# A nanobody interface with a DUF5615 protein

The target is a DUF5615 domain-containing protein from Halobacteriales, and the sequence shown may be a single domain of it. Its binding site combines helical surfaces, strands and the loops between them.

Target sequence: MAQLSFLADEHVKRSYIHALRGNGVDVVAVIEGDRTGQKDDVHLQRSSQRNLVVVTNDDDFVRLAQKQSHTGIVFYSEQNHDPSDFVTAIRRIDRFFSPDDMRNHVEWLENWL

Starting nanobody: EVQLAESGGGLVEPGGSLRLSCAASGRTISNLNSGWGRQAPGKQRELVATIFTSGRTVYVDSVKGRFTISRDNAKNTVYLQMNSLKPEDTAVYYCNARPRGSLPGGRMSWGQGTQVTVSS

Here is the predicted structure of the unmutated complex.
């Protein structure tokens, strides 16, 4: 079925991004070397233009995104997931959700552990 | 807030069928991603099937072709039709639901569970 593409915001640990890529997840990282210091609404524009699901632990970003149309968000509240658990959850979401299922939707990563 | 009540569990022989029901209240199920999970003794709860607000359904491999999730919006109820049951399907089955697109309400709500036992 449809495979999702993700945008990991600057708060997502590099160990998670590395583990995701090592397990075949299509993820773009907003890390040093990208346009650092950009506001959350710029991240929303980028994710929408590229049809990327945003991965974030920033609840202020999620509240902003919910005020408008967006391509989907995976939110997590626990800061210290093992990288293997994080990958497992993202891969389950990627398997179960189509891009249409994710549209205007916030899915908690913890629902998939 | 959504409240979920499962029913329809029981004892059935291998190869038999059961239909589980999950009556929802407090929220309209057409606005929820809904599903079923199960927990066998000594195991972690696993997701089994999901029906999205769009009506699209997804299943774990171990139940594909045997289980069918559906919903009846008029009755505010989600169903799991389980055919060709095997002893390894023995578990407590839990209904789950979550609203689309919200914080903090995006966490799954779970029912109290209904026991399914597949044994001769």
């Amino acid at each position: 079925m449809a495979q999702l593409s993700f945008l990991a915001d600057e708060h997502v640990k590099r160990s998670y991004i590395h583990a995701l890529r090592g397990n075949g997840v299509d993820v773009v990282a907003v890390i040093e070397g990208d346009r650092t210091g950009q506001k959350d609404d710029v991240h929303l524009q980028r994710s929408s233009q590229r049809n990327l699901v945003v991965v974030t632990n920033d609840d202020d970003f999620v509240r902003l995104a919910q005020k408008q149309s967006h391509t989907g968000i995976v939110f997590y509240s626990e800061q210290n997931h093992d990288p293997s658990d994080f990958v497992t959850a993202i891969r389950r979401i990627d398997r179960f959700f189509s891009p249409d299922d994710m549209r205007n939707h916030v899915e908690w990563l913890e629902n998939w552990l | 807030e959504v409240q979920l009540a499962e029913s329809g569990g029981g004892l059935v022989e291998p190869g038999g069928s059961l239909r589980l029901s999950c009556a929802a209240s407090g929220r309209t199920i057409s606005n929820l991603n809904s599903g079923w999970g199960r927990q066998a003794p000594g195991k972690q709860r696993e997701l089994v099937a999901t029906i999205f607000t769009s009506g699209r359904t997804v299943y774990v491999d171990s139940v594909k072709g045997r289980f069918t999730i559906s919903r009846d919006n008029a009755k505010n109820t989600v169903y799991l039709q389980m055919n060709s049951l095997k002893p390894e399907d023995t578990a407590v089955y839990y209904c789950n639901a979550r609203p689309r697109g919200s914080l903090p309400g995006g966490r799954m709500s779970w029912g109290q569970g209904t026991q399914v036992t597949v044994s001769s």

Residues are numbered sequentially along each chain, without an antibody numbering scheme. All structures and binding changes here are computed, and none is confirmed by measurement.

At the start, the binder's CDR2 loop lies against target Phe96, Phe97 and Asp101. Its CDR3 loop follows the target from His105 to Asn111 and reaches the helix carrying Asp59 and Val62.

## Beside target Asp101 and Asn111

Trial 1 makes S54Y in CDR2, which is predicted to be strongly detrimental to binding. Binder Ser54 only grazes target Asp101, and with tyrosine the complex cannot be modelled reliably. The ring may be too large for this position.

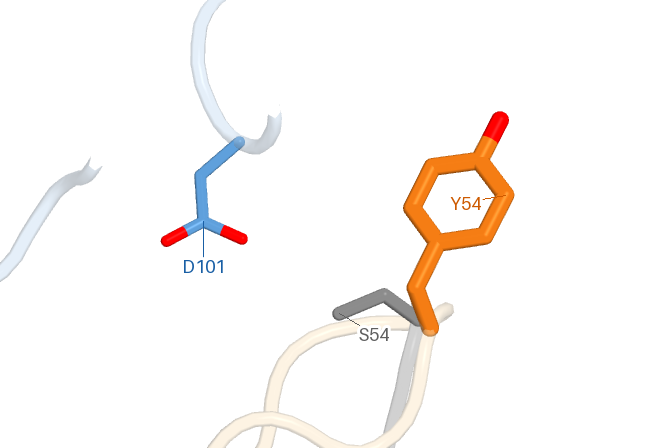
S54Y near target Asp101, with the variant laid onto the earlier pose (old side chain gray, new orange, target residues blue). Dashes in these pictures mark polar contacts in a single prediction; the text counts only contacts that most of the models share.

In trial 2, the predicted outcome for M108W in CDR3 is a large loss. Binder Met108 rests against target Asn111 and hydrogen-bonds to it through the backbone. The variant has no dependable pose, perhaps because a rigid indole cannot fit where flexible methionine does.

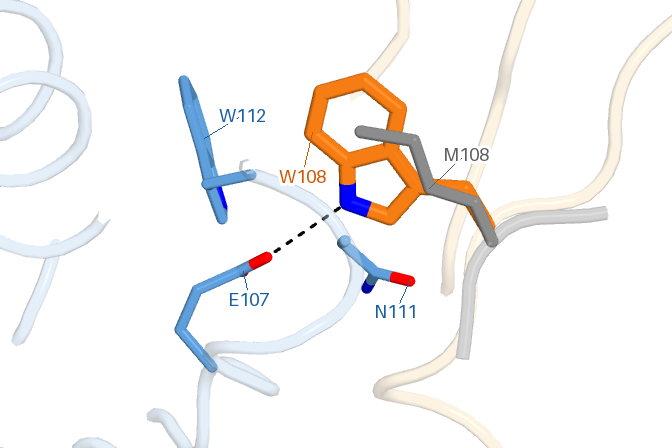
M108W beside target Glu107, Asn111 and Trp112.

## CDR3 and the target helix around Val62

In trial 3, L103F in CDR3 increases predicted affinity. Binder Leu103 sits among target Asp59, Val62, Phe75 and Trp108, and phenylalanine keeps these neighbors while also reaching Arg63. New hydrogen bonds join binder Arg100 to the backbone of target Asp100, and the backbone of binder Gly105 to target Trp108. The ring probably fills this largely hydrophobic pocket better, and the edit is carried forward.

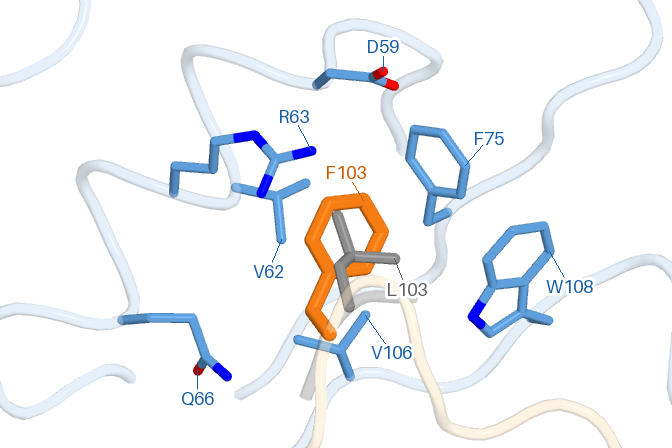
L103F among target Asp59, Val62, Arg63, Phe75 and Trp108.

Trial 4 combines G101N and G106K in CDR3, and is predicted to perform far worse than the best design so far. Binder Gly101 makes backbone hydrogen bonds to target Gln66 and His105, and asparagine still bonds to both. Lys106, however, loses the glycine's backbone bond to target Asn111 and finds no lasting partner. Although binder Phe103 now touches target Gln66, the contacts gained in trial 3 disappear. The two edits' shares cannot be separated.

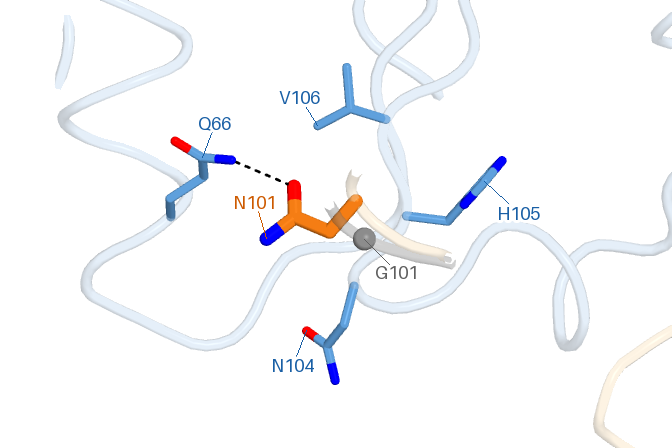
G101N near target Gln66, His105 and Val106.

## CDR2 and the glycines of CDR3

In trial 5, the model suggests that S54G likely diminishes binding. The light contact between binder Ser54 and target Asp101 vanishes, which explains little by itself. Glycine may also loosen CDR2, so with tyrosine also disfavored, serine may offer a useful size.

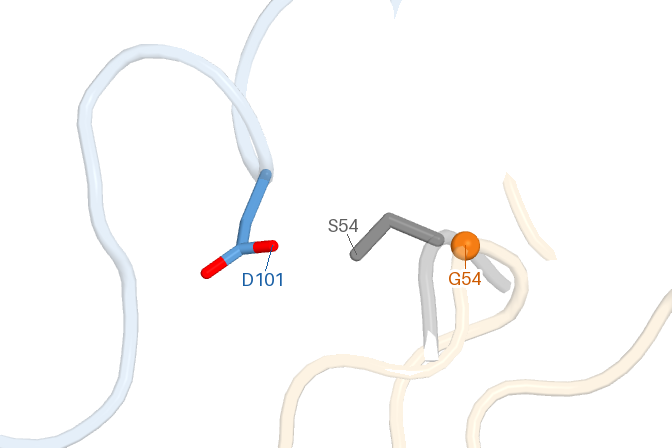
S54G beside target Asp101.

In trial 6, the G105L form is expected to bind on a par with the best design so far, and is not kept. Leucine gives up binder Gly105's backbone bond to target Trp108 and merely brushes that residue. The side chain appears to have little to engage.

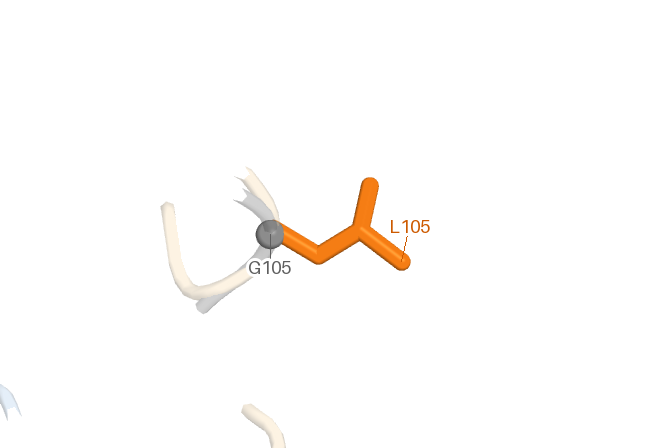
G105L, with no target residue close enough to be drawn.

Trial 7 makes F52I in CDR2, which is predicted to be detrimental. Binder Phe52 lies against target Phe96, Phe97 and Asp101, whereas isoleucine misses Phe96. Binder Val60 also leaves target Phe96, and binder Arg100 loses its bond to target Asp100, though binder Ser54 gains one to target Asp101. A flat ring seems to cover this aromatic patch better than a short, branched chain.

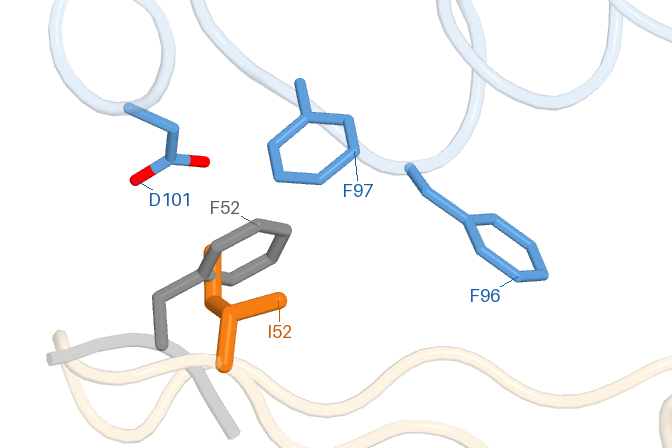
F52I against target Phe96, Phe97 and Asp101.

For G106N in trial 8, the computed outcome is a large loss. Asparagine forms hydrogen bonds to target Trp108 and the backbone of target Val106, replacing the glycine's bond to Asn111. Meanwhile, binder Gly101 and Gly105 lose their backbone bonds to target Gln66 and Trp108. Since the variant with lysine here also fares badly, the loop may need glycine's small size or backbone freedom.

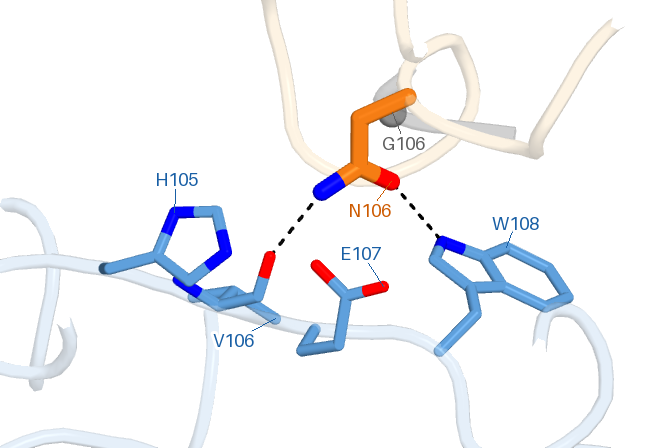
G106N near target Val106, Glu107 and Trp108.

In trial 9, G105K leaves predicted affinity about the same, and is not kept. Lysine drops the backbone bond to target Trp108 without making a stable contact, and binder Phe52 slips off target Phe96. As both leucine and lysine are tolerated, binder position 105 probably contributes little.

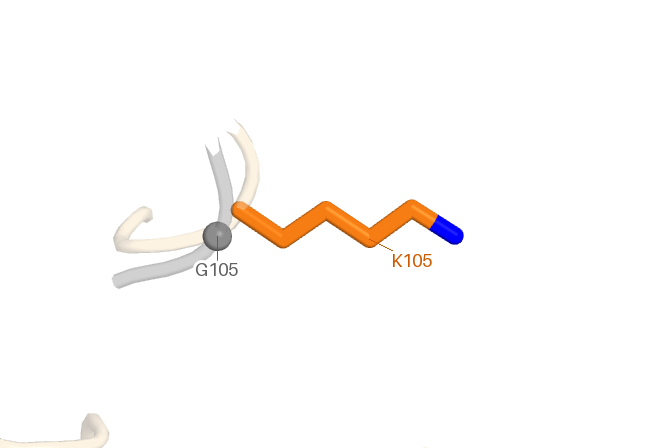
G105K, which has no target residue near enough to show.

Trial 10 pairs T50I with R56P in CDR2, and is modelled as far worse than the best design so far. Binder Thr50 touches target Phe96, while binder Arg56 bonds to the Phe96 backbone and forms a salt bridge with target Asp101. No trustworthy pose emerges for the variant. Proline cannot supply arginine's interactions and may distort the loop, but neither edit is tested alone.

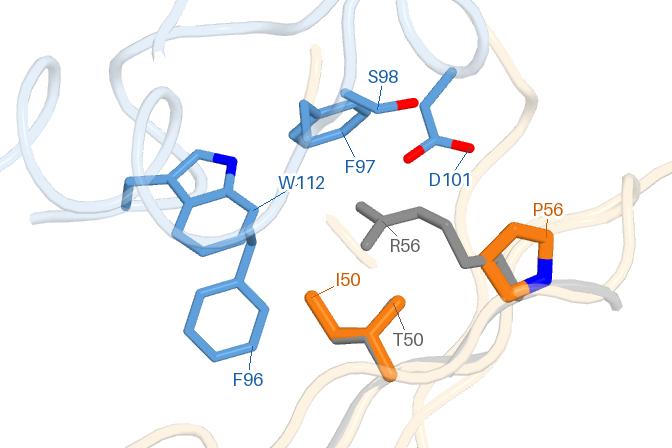
T50I and R56P laid onto the earlier pose, near target Phe96, Phe97, Asp101 and Trp112.

## The CDR3 arginines and the CDR2 face

In trial 11, the model indicates that R107F likely weakens binding. Binder Arg107 lies against target Trp108 and hydrogen-bonds to target Asn111. Phenylalanine preserves the packing but cannot make that bond, which suggests that arginine's polar tip matters.

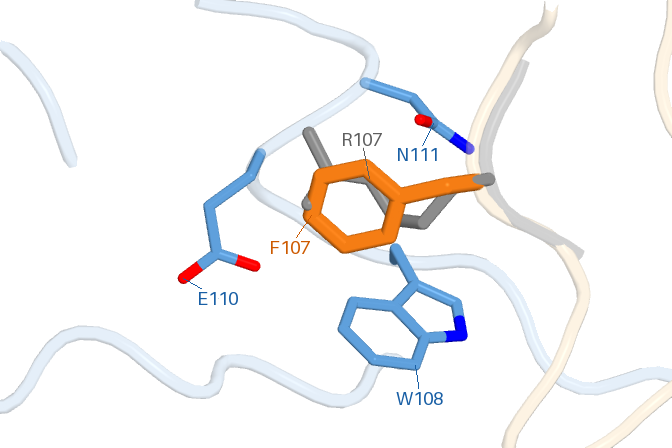
R107F beside target Trp108, Glu110 and Asn111.

Trial 12 combines R100K and R107N, a form predicted to bind less well than the best design so far. Binder Arg100 bonds to the backbone of target Asp100, Asp101 and Arg103. Lysine keeps only the Arg103 bond, along with packing against target His105, plausibly because it lacks arginine's broad array of hydrogen-bond donors. Binder Asn107 still touches target Trp108 but makes no bond to Asn111. Binder Gly105 and Gly106 also lose their backbone bonds, while binder Arg98 gains packing against target Glu107. Either edit could account for the decline.

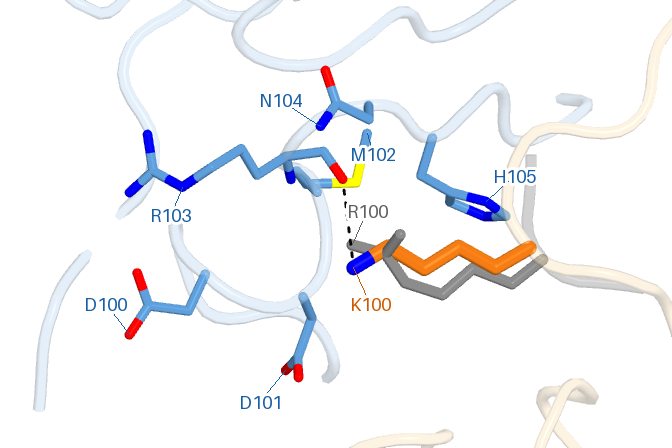
R100K beside the target stretch from Asp100 to His105.

Trial 13 repeats S54Y, now alongside L103F, and it is again predicted to be strongly detrimental. Serine's faint contact with target Asp101 gives way to a complex with no reliable pose, consistent with bulk being unwelcome here.

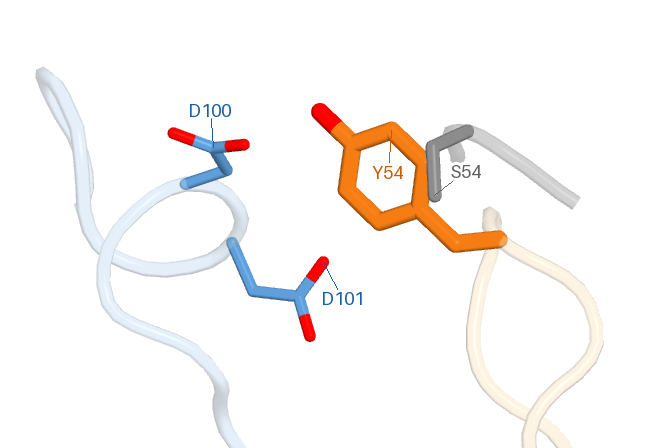
S54Y near target Asp100 and Asp101, with the variant laid onto the earlier pose.

In trial 14, the predicted outcome for T50R with S102K is a gain. Binder Arg50 keeps threonine's contact with target Phe96 and extends to Trp112, and its long chain and flat, charged end plausibly suit these rings. In CDR3, Ser102 skims target Gln66 and Val106, while Lys102 skims only Val106. Binder Arg56 adds packing with target Ser98, and binder Arg98 adds contacts with target Val106 and Glu107. Binder Gly101 loses its bond to target Gln66, and binder Phe103 its contact with target Arg63. Both edits are carried forward, with the credit undivided.

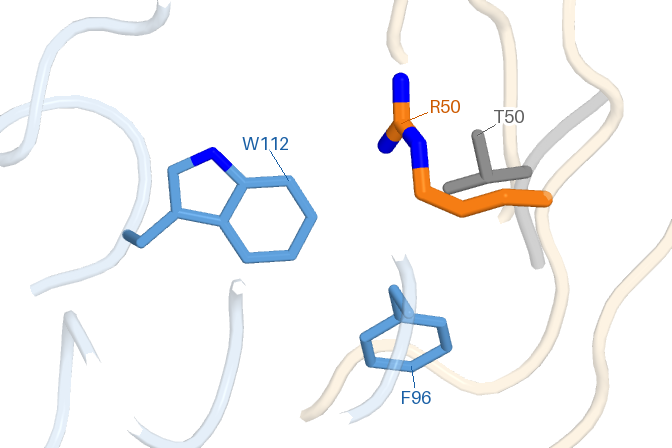
T50R against target Phe96 and Trp112.

## Around target Arg63, Phe96 and Trp108

In trial 15, P104E in CDR3 raises predicted affinity and is kept. Binder Pro104 scarcely meets target Trp108, whereas glutamate forms a salt bridge with target Arg63. The backbone bond to target Trp108 also passes from binder Gly105 to Phe103. Pairing opposite charges beside the pocket is the likely benefit.

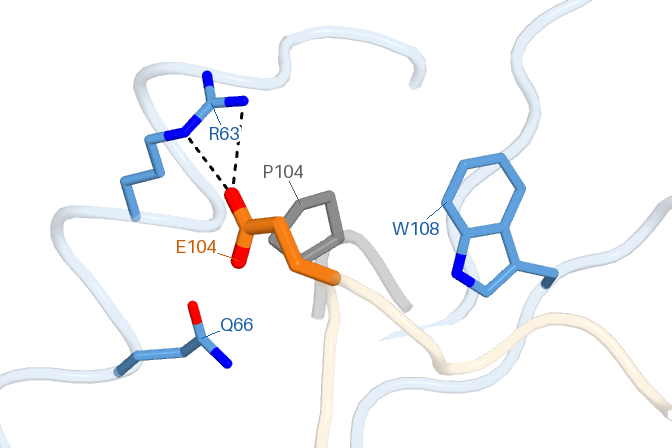
P104E near target Arg63, Gln66 and Trp108.

Trial 16 combines N33A in CDR1 with R50S, and is expected to perform far worse than the best design so far. Alanine loses binder Asn33's slight contacts with target Phe97 and His105, and serine touches target Phe96 but not Trp112. The pose shifts: binder Phe52 trades target Phe96 and Asp101 for His105, and binder Arg56 moves its hydrogen bond from the backbone of target Phe96 to that of Asp101. Either shortened side chain may have helped hold the earlier pose.

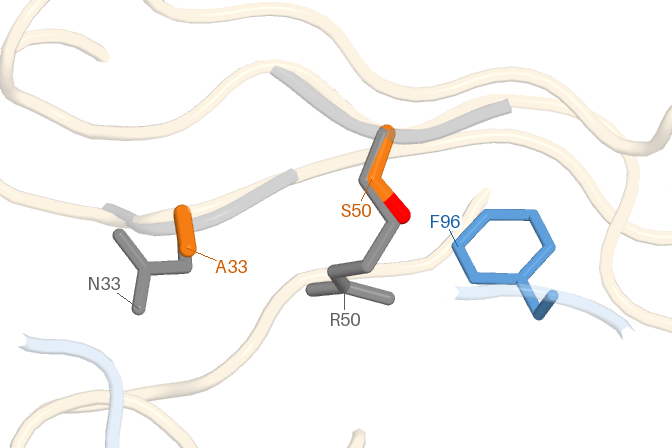
R50S and N33A with target Phe96, the old binder laid onto the new pose.

In trial 17, the model suggests that R107S likely diminishes binding greatly. Binder Arg107's packing against target Trp108 and bond to Asn111 give way to an unresolved pose. Serine is probably too short for either role, whereas phenylalanine and asparagine at least retain the packing.

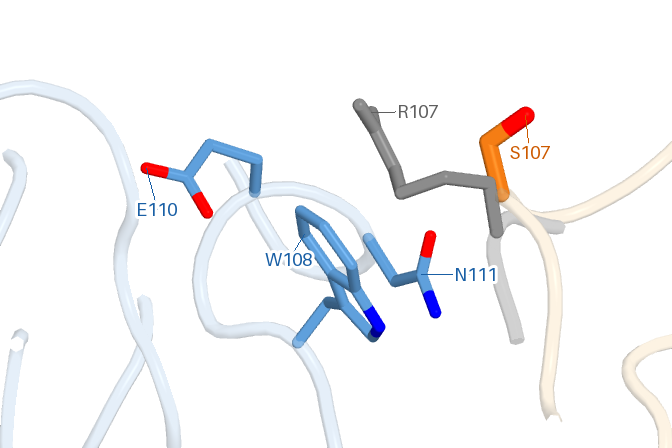
R107S laid onto the earlier pose, beside target Trp108, Glu110 and Asn111.

## What the target wants from a binder

The best design overall carries T50R, S102K, L103F and P104E. It has a confidently modelled interface and is predicted to bind far better than the start.

Final nanobody: EVQLAESGGGLVEPGGSLRLSCAASGRTISNLNSGWGRQAPGKQRELVARIFTSGRTVYVDSVKGRFTISRDNAKNTVYLQMNSLKPEDTAVYYCNARPRGKFEGGRMSWGQGTQVTVSS

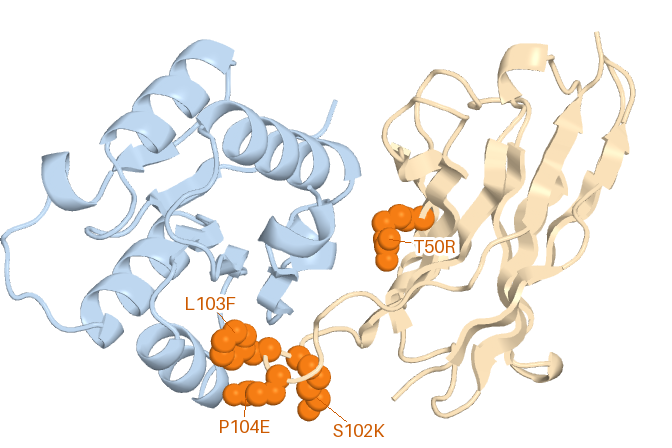
The final complex, with the target pale blue, the binder pale orange and the changed side chains as orange spheres.

In CDR3, the predictions favor phenylalanine at binder position 103, in the pocket lined by target Val62, Phe75 and Trp108, and glutamate at 104, opposite target Arg63. They favor keeping binder Arg107 for target Trp108 and Asn111, with Gly106 and Met108 holding Asn111 through their backbones. Binder Arg100 appears well suited to the backbone from target Asp100 to Arg103, though it is never edited alone.

In CDR2, they favor an aromatic ring at binder position 52, over target Phe96 and Phe97, and serine at 54. Binder Arg50 reaches target Trp112 and binder Arg56 pairs with target Asp101, but support for both comes from combined edits. The salt bridges from binder Asp61 to target Arg95 and from binder Arg98 to target Glu107 are present at both start and finish, but go untested.

The predictions argue against large rings at binder positions 54 and 108, removing the side chain at 54, adding one at 106, and replacing Arg107. Position 105 tolerates change but offers no predicted gain.